# Designing a minibinder against a cupin domain protein

The target is a cupin type-2 domain-containing protein from Acetobacteraceae.

Target sequence: MTIFNLPKEAADLSLIDIGKKTETVSTNGLKMLFPFGTHDVGLLRFKGSTPWEEHPNDEFLLVVEGETSLTLRTEQGEVSSTARKGDVLVVPGKTWHRQDAPVSVTLMFITNHEGNRHHAAS

Starting minibinder sequence: SDFDDGLVYVEIEYFPDGLTLKVRVYDSDDNLLAVYVFEFDRDANPLEVRLRDAEGERIASPSDFIFYKAGKKVLIIIYFGDDAFMVWMRVR

Predicted complex (target, then binder):
């Protein structure tokens, strides 16, 4: 049995700038904690805008530090909300979503390890 | 494509060997633009990336991908033109 402390595990994460390639290859911007059923549990620190993603099942997110705005495509249109340090949320399965973190966000994710889909956001 | 926005999209194929990932890039009219093949060893170190056009001809290697590795999990950021795709792979 391994006990993880999220703030301690996240403290050494590098910042991934999604919108701009850097010359630095980083192996420390992503940390995997453990598998959980069909999902992977990990940590990611990034800034910028993600592409659209869709997962076969629900995704759990917890904001460890900073903030991110999530946009979901629903039957009623696009819905956006900002999640901040200490917030948790579920992205329903089979729901296109993207994030915007203009400064930075560090989050814990519980996400399907395969079967995911992606689409450019521009 | 589930989107009506004129943008490119990708489809991902995970090979049964657990070591190979194929990414197909399409335009908004569903025309194939490019095929990336990423190969990894069992420790998730990248071995080879091949890029081919729609006819299967090897084209000049694009220099625009970054790998982030954590154990057997890899995040690949692919920069295709002005777009960025975040693609995940779990090596088996």
């Amino acid at each position: 049995m391994t006990i993880f402390n999220l703030p301690k595990e996240a403290a050494d994460l590098s910042l991934i700038d999604i919108g701009k390639k850097t010359e630095t290859v980083s192996t420390n911007g992503l940390k995997m904690l453990f598998p959980f059923g069909t999902h992977d549990v990990g940590l990611l620190r990034f800034k910028g805008s993600t592409p659209w993603e869709e997962h076969p099942n629900d995704e759990f997110l917890l904001v460890v530090e900073g903030e991110t705005s999530l946009t979901l495509r629903t039957e009623q249109g696009e819905v956006s909300s900002t999640a901040r340090k200490g917030d948790v949320l579920v992205v329903p399965g089979k729901t296109w979503h993207r994030q915007d973190a203009p400064v930075s966000v560090t989050l814990m994710f519980i996400t399907n390890h395969e079967g995911n889909r992606h689409h450019a956001a521009s | 494509s589930d989107f009506d926005d004129g943008l490119v999209y990708v489809e991902i194929e995970y090979f049964p060997d657990g070591l190979t990932l194929k990414v197909r890039v399409y335009d908004s009219d569903d025309n194939l633009l490019a095929v990336y093949v990423f190969e990894f060893d069992r420790d998730a170190n990248p071995l080879e990336v091949r890029l081919r056009d729609a006819e299967g001809e090897r084209i000049a290697s694009p220099s625009d991908f970054i790998f982030y590795k954590a154990g057997k999990k890899v995040l690949i950021i692919i920069y295709f033109g002005d777009d960025a795709f975040m693609v995940w792979m779990r090596v088996r």

Nothing here is measured in the lab: all structures and binding effects are computational predictions.

Trial 1. When Y79E is introduced into the starting binder, the predicted complex with the target is weaker. Y79, on the binder's seventh strand, hydrogen-bonds to the backbone of target I18 and rests against target K21. Glutamate might seem a natural partner for that lysine, but it lacks tyrosine's reach and broad ring. The variant cannot be placed reliably on the target, so the loss of those contacts is only a likely explanation. Y79 stays.

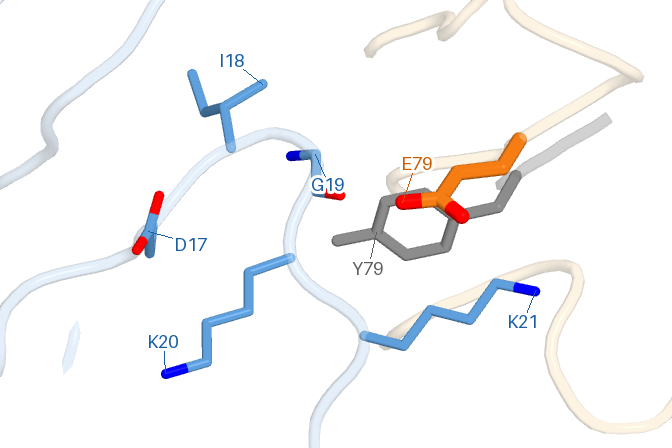
Y79E beside target residues D17 to K21, with the old side chain in gray, the new one in orange and the target's residues in blue. Each close-up shows one of several predicted models, with close polar atoms joined by dashes; some don't hold up in repeat predictions, and the text doesn't count them.

Trial 2. For the M86W variant, the predicted affinity holds steady. On the binder's eighth strand, M86 lies against target I18, T50 and P51, and its backbone hydrogen-bonds to target H118. Tryptophan keeps all of this and also reaches target L44 and F46. There seems to be room for a larger hydrophobic side chain, but filling it brings no clear benefit, and methionine is retained.

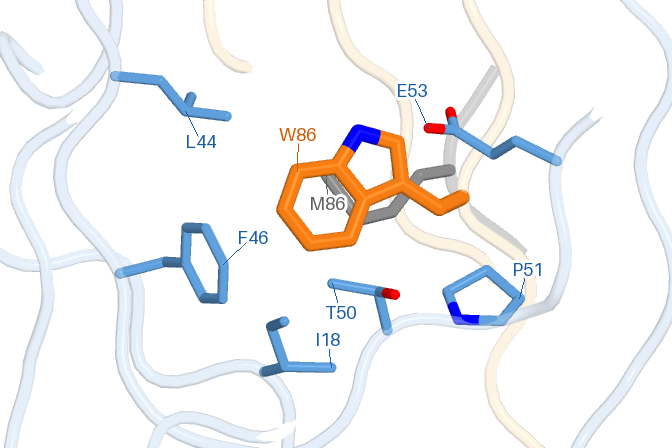
M86W among target I18, L44, F46, T50, P51 and E53.

Trial 3. Modelled binding after F3L and M86L together is weaker. F3, in a loop near the binder's N-terminus, nestles among target W52, R73, W96 and H119, whose flat side chains are good company for an aromatic ring. The mutations remove that ring and swap the flexible M86 for a shorter, branched residue. Either could be responsible, and there is no trustworthy model of the new complex to consult. Neither is kept.

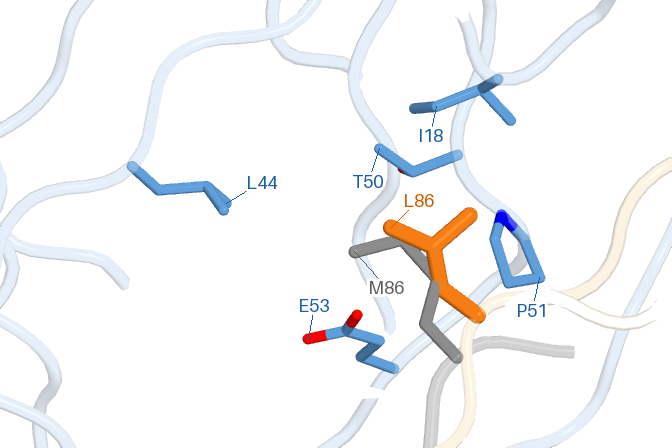
M86L with target I18, L44, T50, P51 and E53.

Trial 4. Following Y68A, predicted binding to the target is enhanced. The tyrosine on the binder's sixth strand leans on target I16 and S26, whereas alanine only grazes I16, T27 and L30. With the ring gone, binder F67 forms a backbone hydrogen bond with target T27, binder L75 meets target L44, and binder W88 trades target L44 for F109. The ring may have been keeping the two backbones apart. This becomes the best design so far.

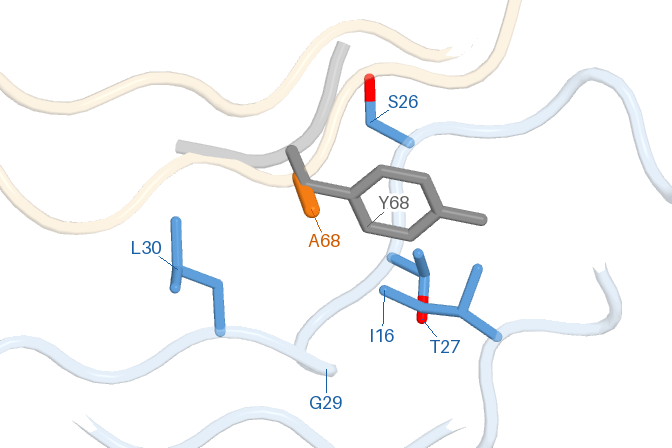
Y68A next to target I16, S26, T27, G29 and L30.

Trial 5. Combining L7Y and A68E yields a binder expected to grip the target less firmly than the best design so far. Tyrosine at binder loop position 7 touches target H119, as leucine does. E68 hydrogen-bonds to target S26 and the backbone of G29, but the contacts just gained by binder F67, L75 and W88 disappear. This trial alone cannot divide the blame, and the pair is dropped.

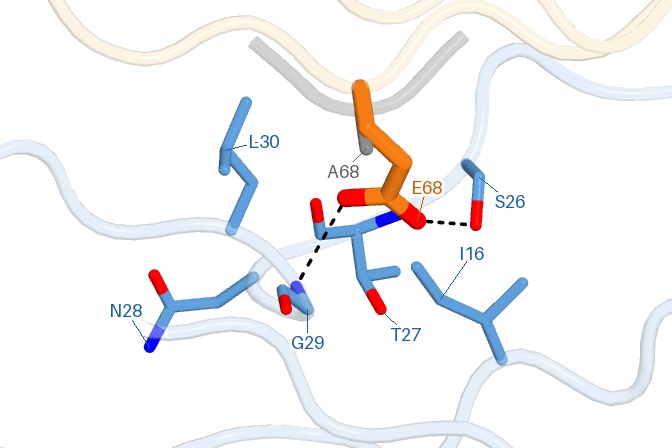
A68E alongside target I16 and residues S26 to L30.

Trial 6. When A68E is introduced alone, the modelled complex is about as tight as before. The glutamate hydrogen-bonds to target T27 and the backbone of G29, perhaps offsetting the same lost contacts of binder F67, L75 and W88. That suggests the previous decline comes from L7Y, either by itself or in combination with E68. Alanine remains at position 68.

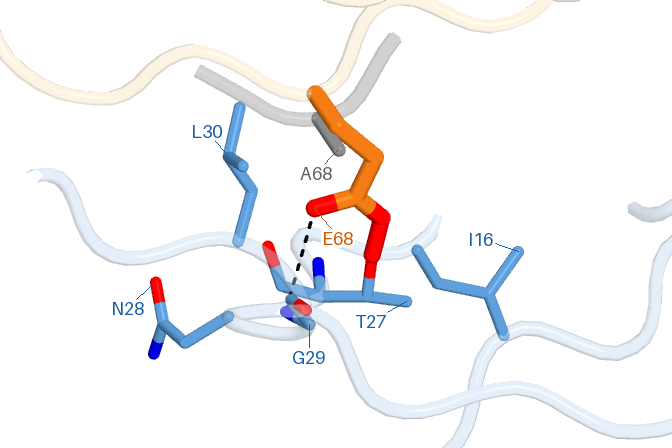
A68E with target I16, T27, N28, G29 and L30.

Trial 7. For the V8P variant, the computed affinity improves greatly. In this binder loop, valine makes backbone hydrogen bonds to target H119 and A120. Proline keeps the bond to A120 and also presses against that residue. Elsewhere, binder D5 gains a hydrogen bond to target H119, binder L7 contacts target A120, and binder F67 pairs with the backbone of target V25. Proline may suit the bound shape of the loop better than valine does. V8P is carried forward with Y68A.

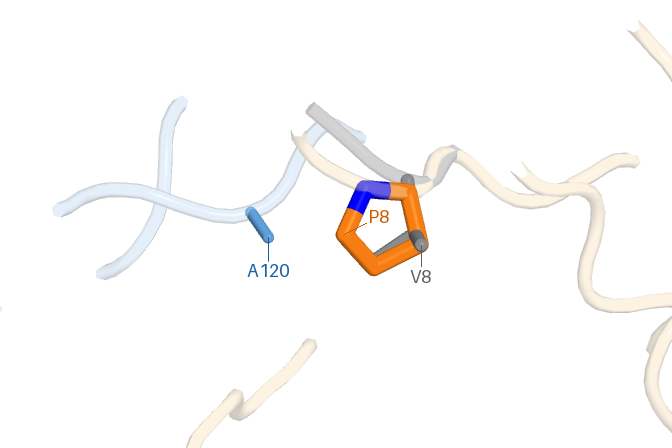
V8P beside target A120.

Trial 8. Predicted binding after A70M is much weaker. The small A70, on the binder's sixth strand, fits against target L30, K31 and M32. Methionine still touches K31 and M32 but loses L30, and binder L75 parts from target L44. The likely reading is that the chains approach too closely here for a long side chain, which props them apart. A70 stays.

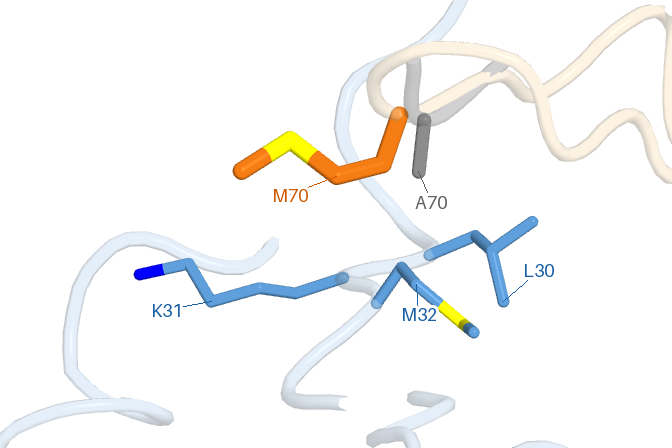
A70M facing target L30, K31 and M32.

Trial 9. Following R92S, computed binding is essentially unaltered. This is the binder's last residue, and neither arginine nor serine makes a lasting contact with the target. Removing a positive charge at this loose end appears to matter little, and the mutation is not taken up.

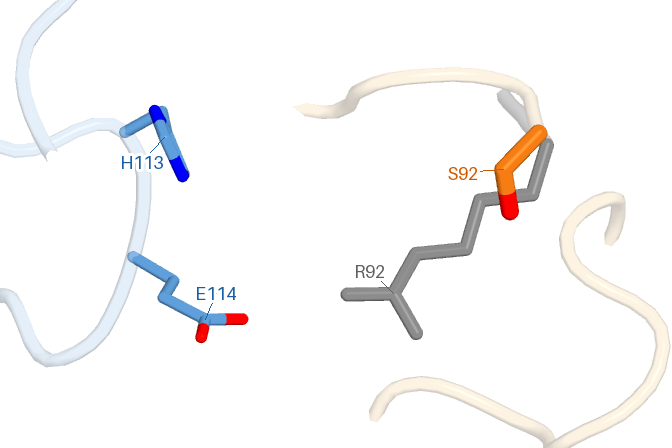
R92S shown with target H113 and E114.

Trial 10. Pairing A84W with R90Q yields a binder predicted to hold the target about as firmly as the best design so far. Both sit on the binder's eighth strand. Where A84 only brushes target P51 and A120, tryptophan spreads over I18, S49, P51, A121 and S122, with hydrogen bonds to the backbones of S49 and A121. Glutamine, meanwhile, gives up R90's salt bridge with target D40 and its hydrogen bond to target H113. A gain may be cancelling a loss, though neither mutation is tried alone. Both are set aside.

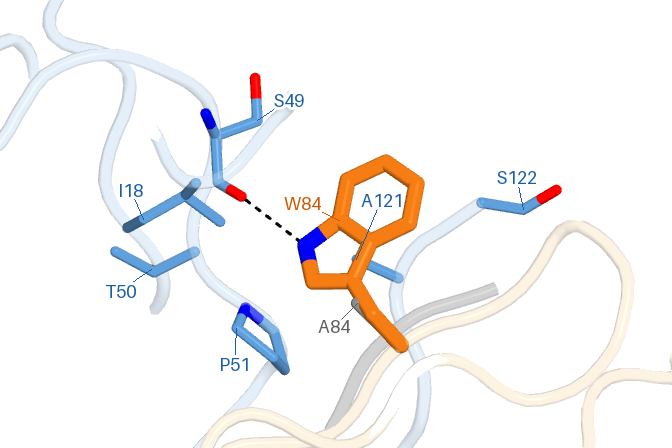
A84W among target I18, S49, T50, P51, A121 and S122.

Trial 11. When V10T and G81D are introduced, the predicted complex is weaker. On the binder's first strand, threonine preserves V10's backbone pairing with target H118 but no longer nestles against it, plausibly because a hydroxyl replaces a methyl group. In a binder loop, G81 skims target K20, while aspartate finds no stable partner despite its opposite charge. Lost hydrophobic contact or lost glycine flexibility could explain the result, and neither mutation is kept.

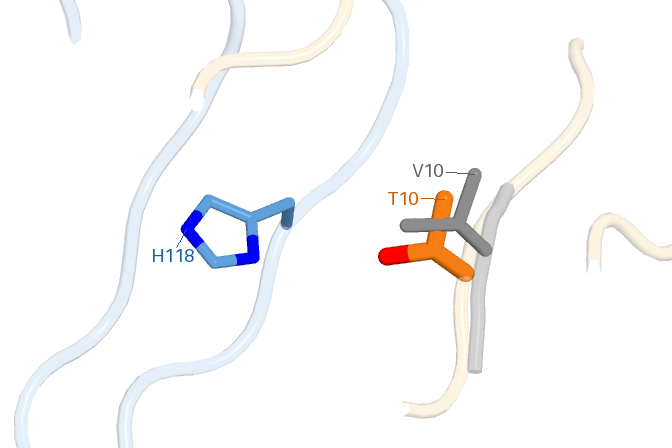
V10T next to target H118.

Trial 12. For the P8W variant, the modelled affinity holds steady. Tryptophan retains the backbone hydrogen bond with target A120 and extends to target P51, H118 and H119. However, binder D5 loses its bond to H119, and binder L7 slips off target A120 and A121. Proline is evidently not the only workable residue here, and the larger contact surface may compensate for a less snug loop. P8 remains in the best design so far.

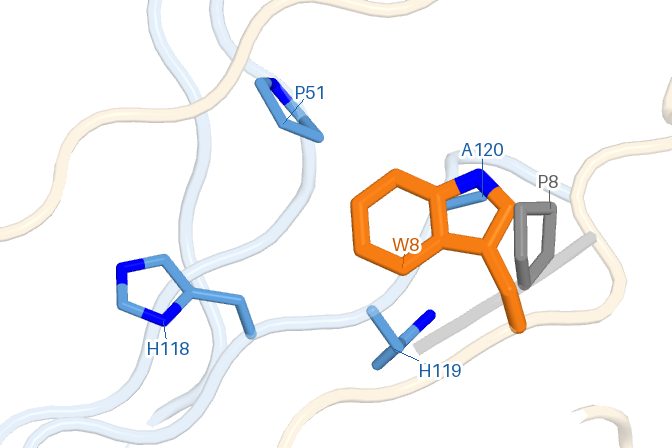
P8W with target P51, H118, H119 and A120.

Trial 13. Computed binding after A68M is far weaker. Methionine makes fuller contact than alanine, reaching target I16, G29 and L44, yet binder F67 loses its backbone hydrogen bonds with target V25 and T27. As with the original tyrosine, a bulky, largely hydrophobic side chain seems to obstruct backbone pairing. Glutamate may be tolerated because it supplies hydrogen bonds of its own. A68 is retained.

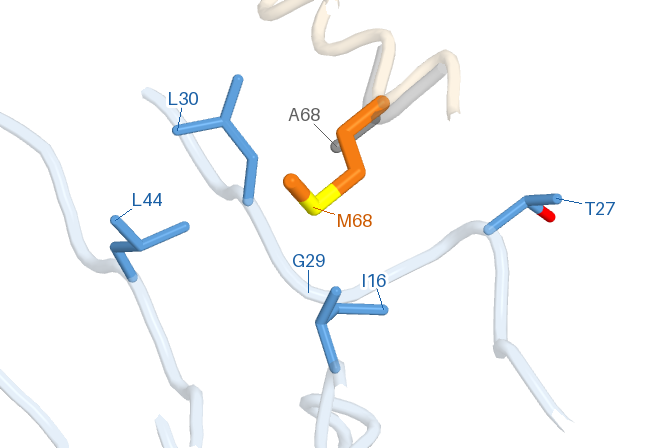
A68M among target I16, T27, G29, L30 and L44.

Trial 14. Following F3L and L7G, predicted binding is reduced. Leucine at binder position 3 touches the same target residues as phenylalanine (W52, R73, W96 and H119), though without an aromatic face. Glycine gives up L7's hold on target A120, A121 and S122, leaving only a glancing contact with H119, and may loosen the loop. Both variants containing F3L fare worse, but each has a second mutation, so its own cost is uncertain. The pair is discarded.

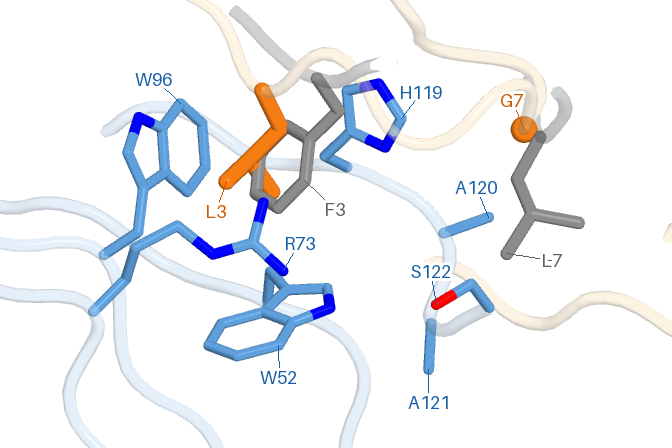
F3L and L7G with target W52, R73, W96 and residues H119 to S122.

Trial 15. P8T together with V10I yields a binder expected to grip the target more firmly than the best design so far. Threonine keeps the backbone bond with target A120 but loses proline's close fit against it. Isoleucine, like valine, pairs with the backbone of target H118 and lies against that residue, now with a slightly larger hydrophobic side chain. Farther off, binder W88 gains contact with target F109 and a hydrogen bond to H113, and the backbone of binder G81 bonds to target K21. The mutations' separate effects are unknown, and both are carried forward.

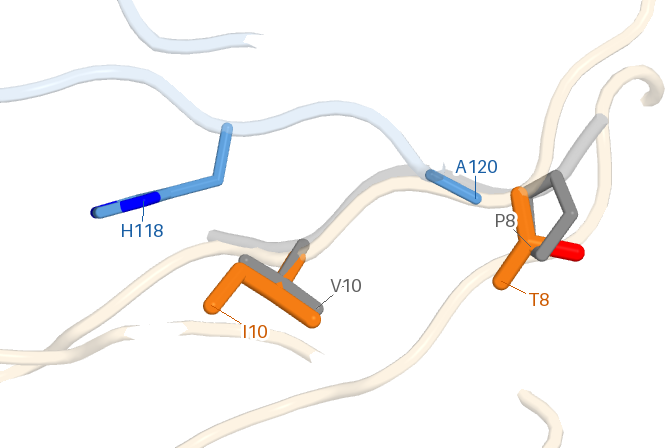
P8T and V10I beside target H118 and A120.

Trial 16. When T8P and A84V are introduced, the modelled complex is tighter. The restored proline again presses on target A120, while the backbone of binder L7 gains a hydrogen bond to target H119 and binder D2 gains one to target W96. Valine at binder position 84 makes only light contact, adding target I18 and A120 to the P51 that alanine brushes. A benefit from proline would agree with trial 7, but valine may contribute too. Both mutations are kept.

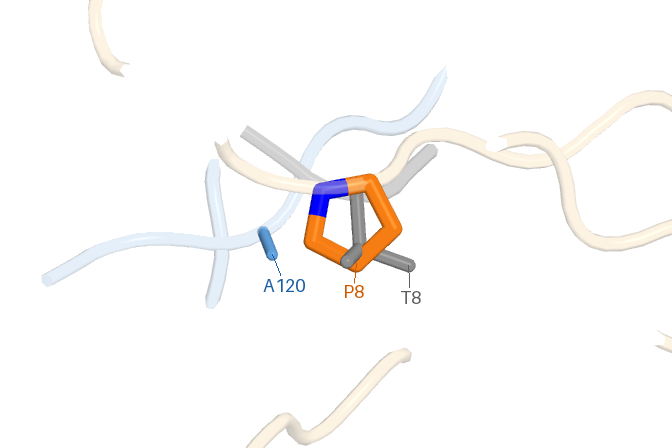
T8P next to target A120.

The design from trial 16 is the best overall. It differs from the start by V8P, V10I, Y68A and A84V, and is predicted to bind far better, with a confidently modelled interface.

Final sequence: SDFDDGLPYIEIEYFPDGLTLKVRVYDSDDNLLAVYVFEFDRDANPLEVRLRDAEGERIASPSDFIFAKAGKKVLIIIYFGDDVFMVWMRVR

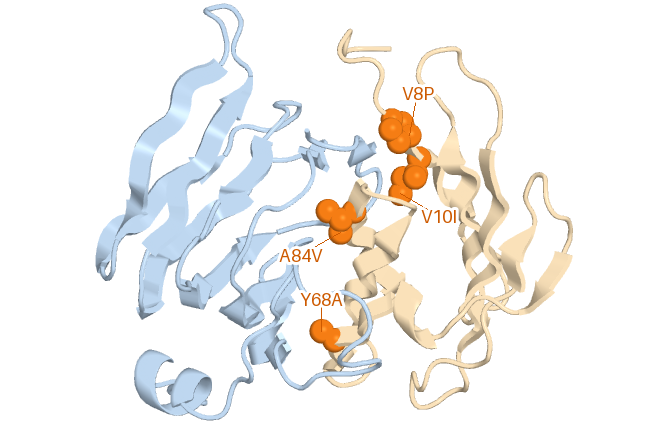
The whole final complex, with the target in pale blue, the binder in pale orange and the side chains that differ from the start as orange spheres.

What does this target want from a binder? The predictions favor backbone pairing along two stretches of the target, supported by side chains that let the chains come together. At the target's tail, H118 to S122, they favor proline at binder position 8, which does far better than valine and about as well as tryptophan. They also lean toward leucine at 7 and a branched hydrophobic residue such as isoleucine at 10, though that evidence comes from paired mutations. At target V25 to M32, where binder F67 supplies the backbone bonds, they favor alanine at binder positions 68 and 70, with glutamate tolerated at 68.

Around these stretches, the favored design keeps aromatic F3 among target W52, R73 and W96, Y79 beside target I18 and K21, and W88 against target L30 and F109. Binder position 86 covers target I18, T50 and P51 with either methionine or tryptophan. Binder K73 and R90 form salt bridges with target D40, although neither is tested in isolation.

The predictions argue against methionine at binder position 68 or 70, tyrosine at 68 and glutamate at 79. Less certainly, they disfavor leucine at 3, glycine or tyrosine at 7, and threonine at 10 combined with aspartate at 81. They offer little reward for bulk alone, and favor side chains that leave the backbone hydrogen bonds intact.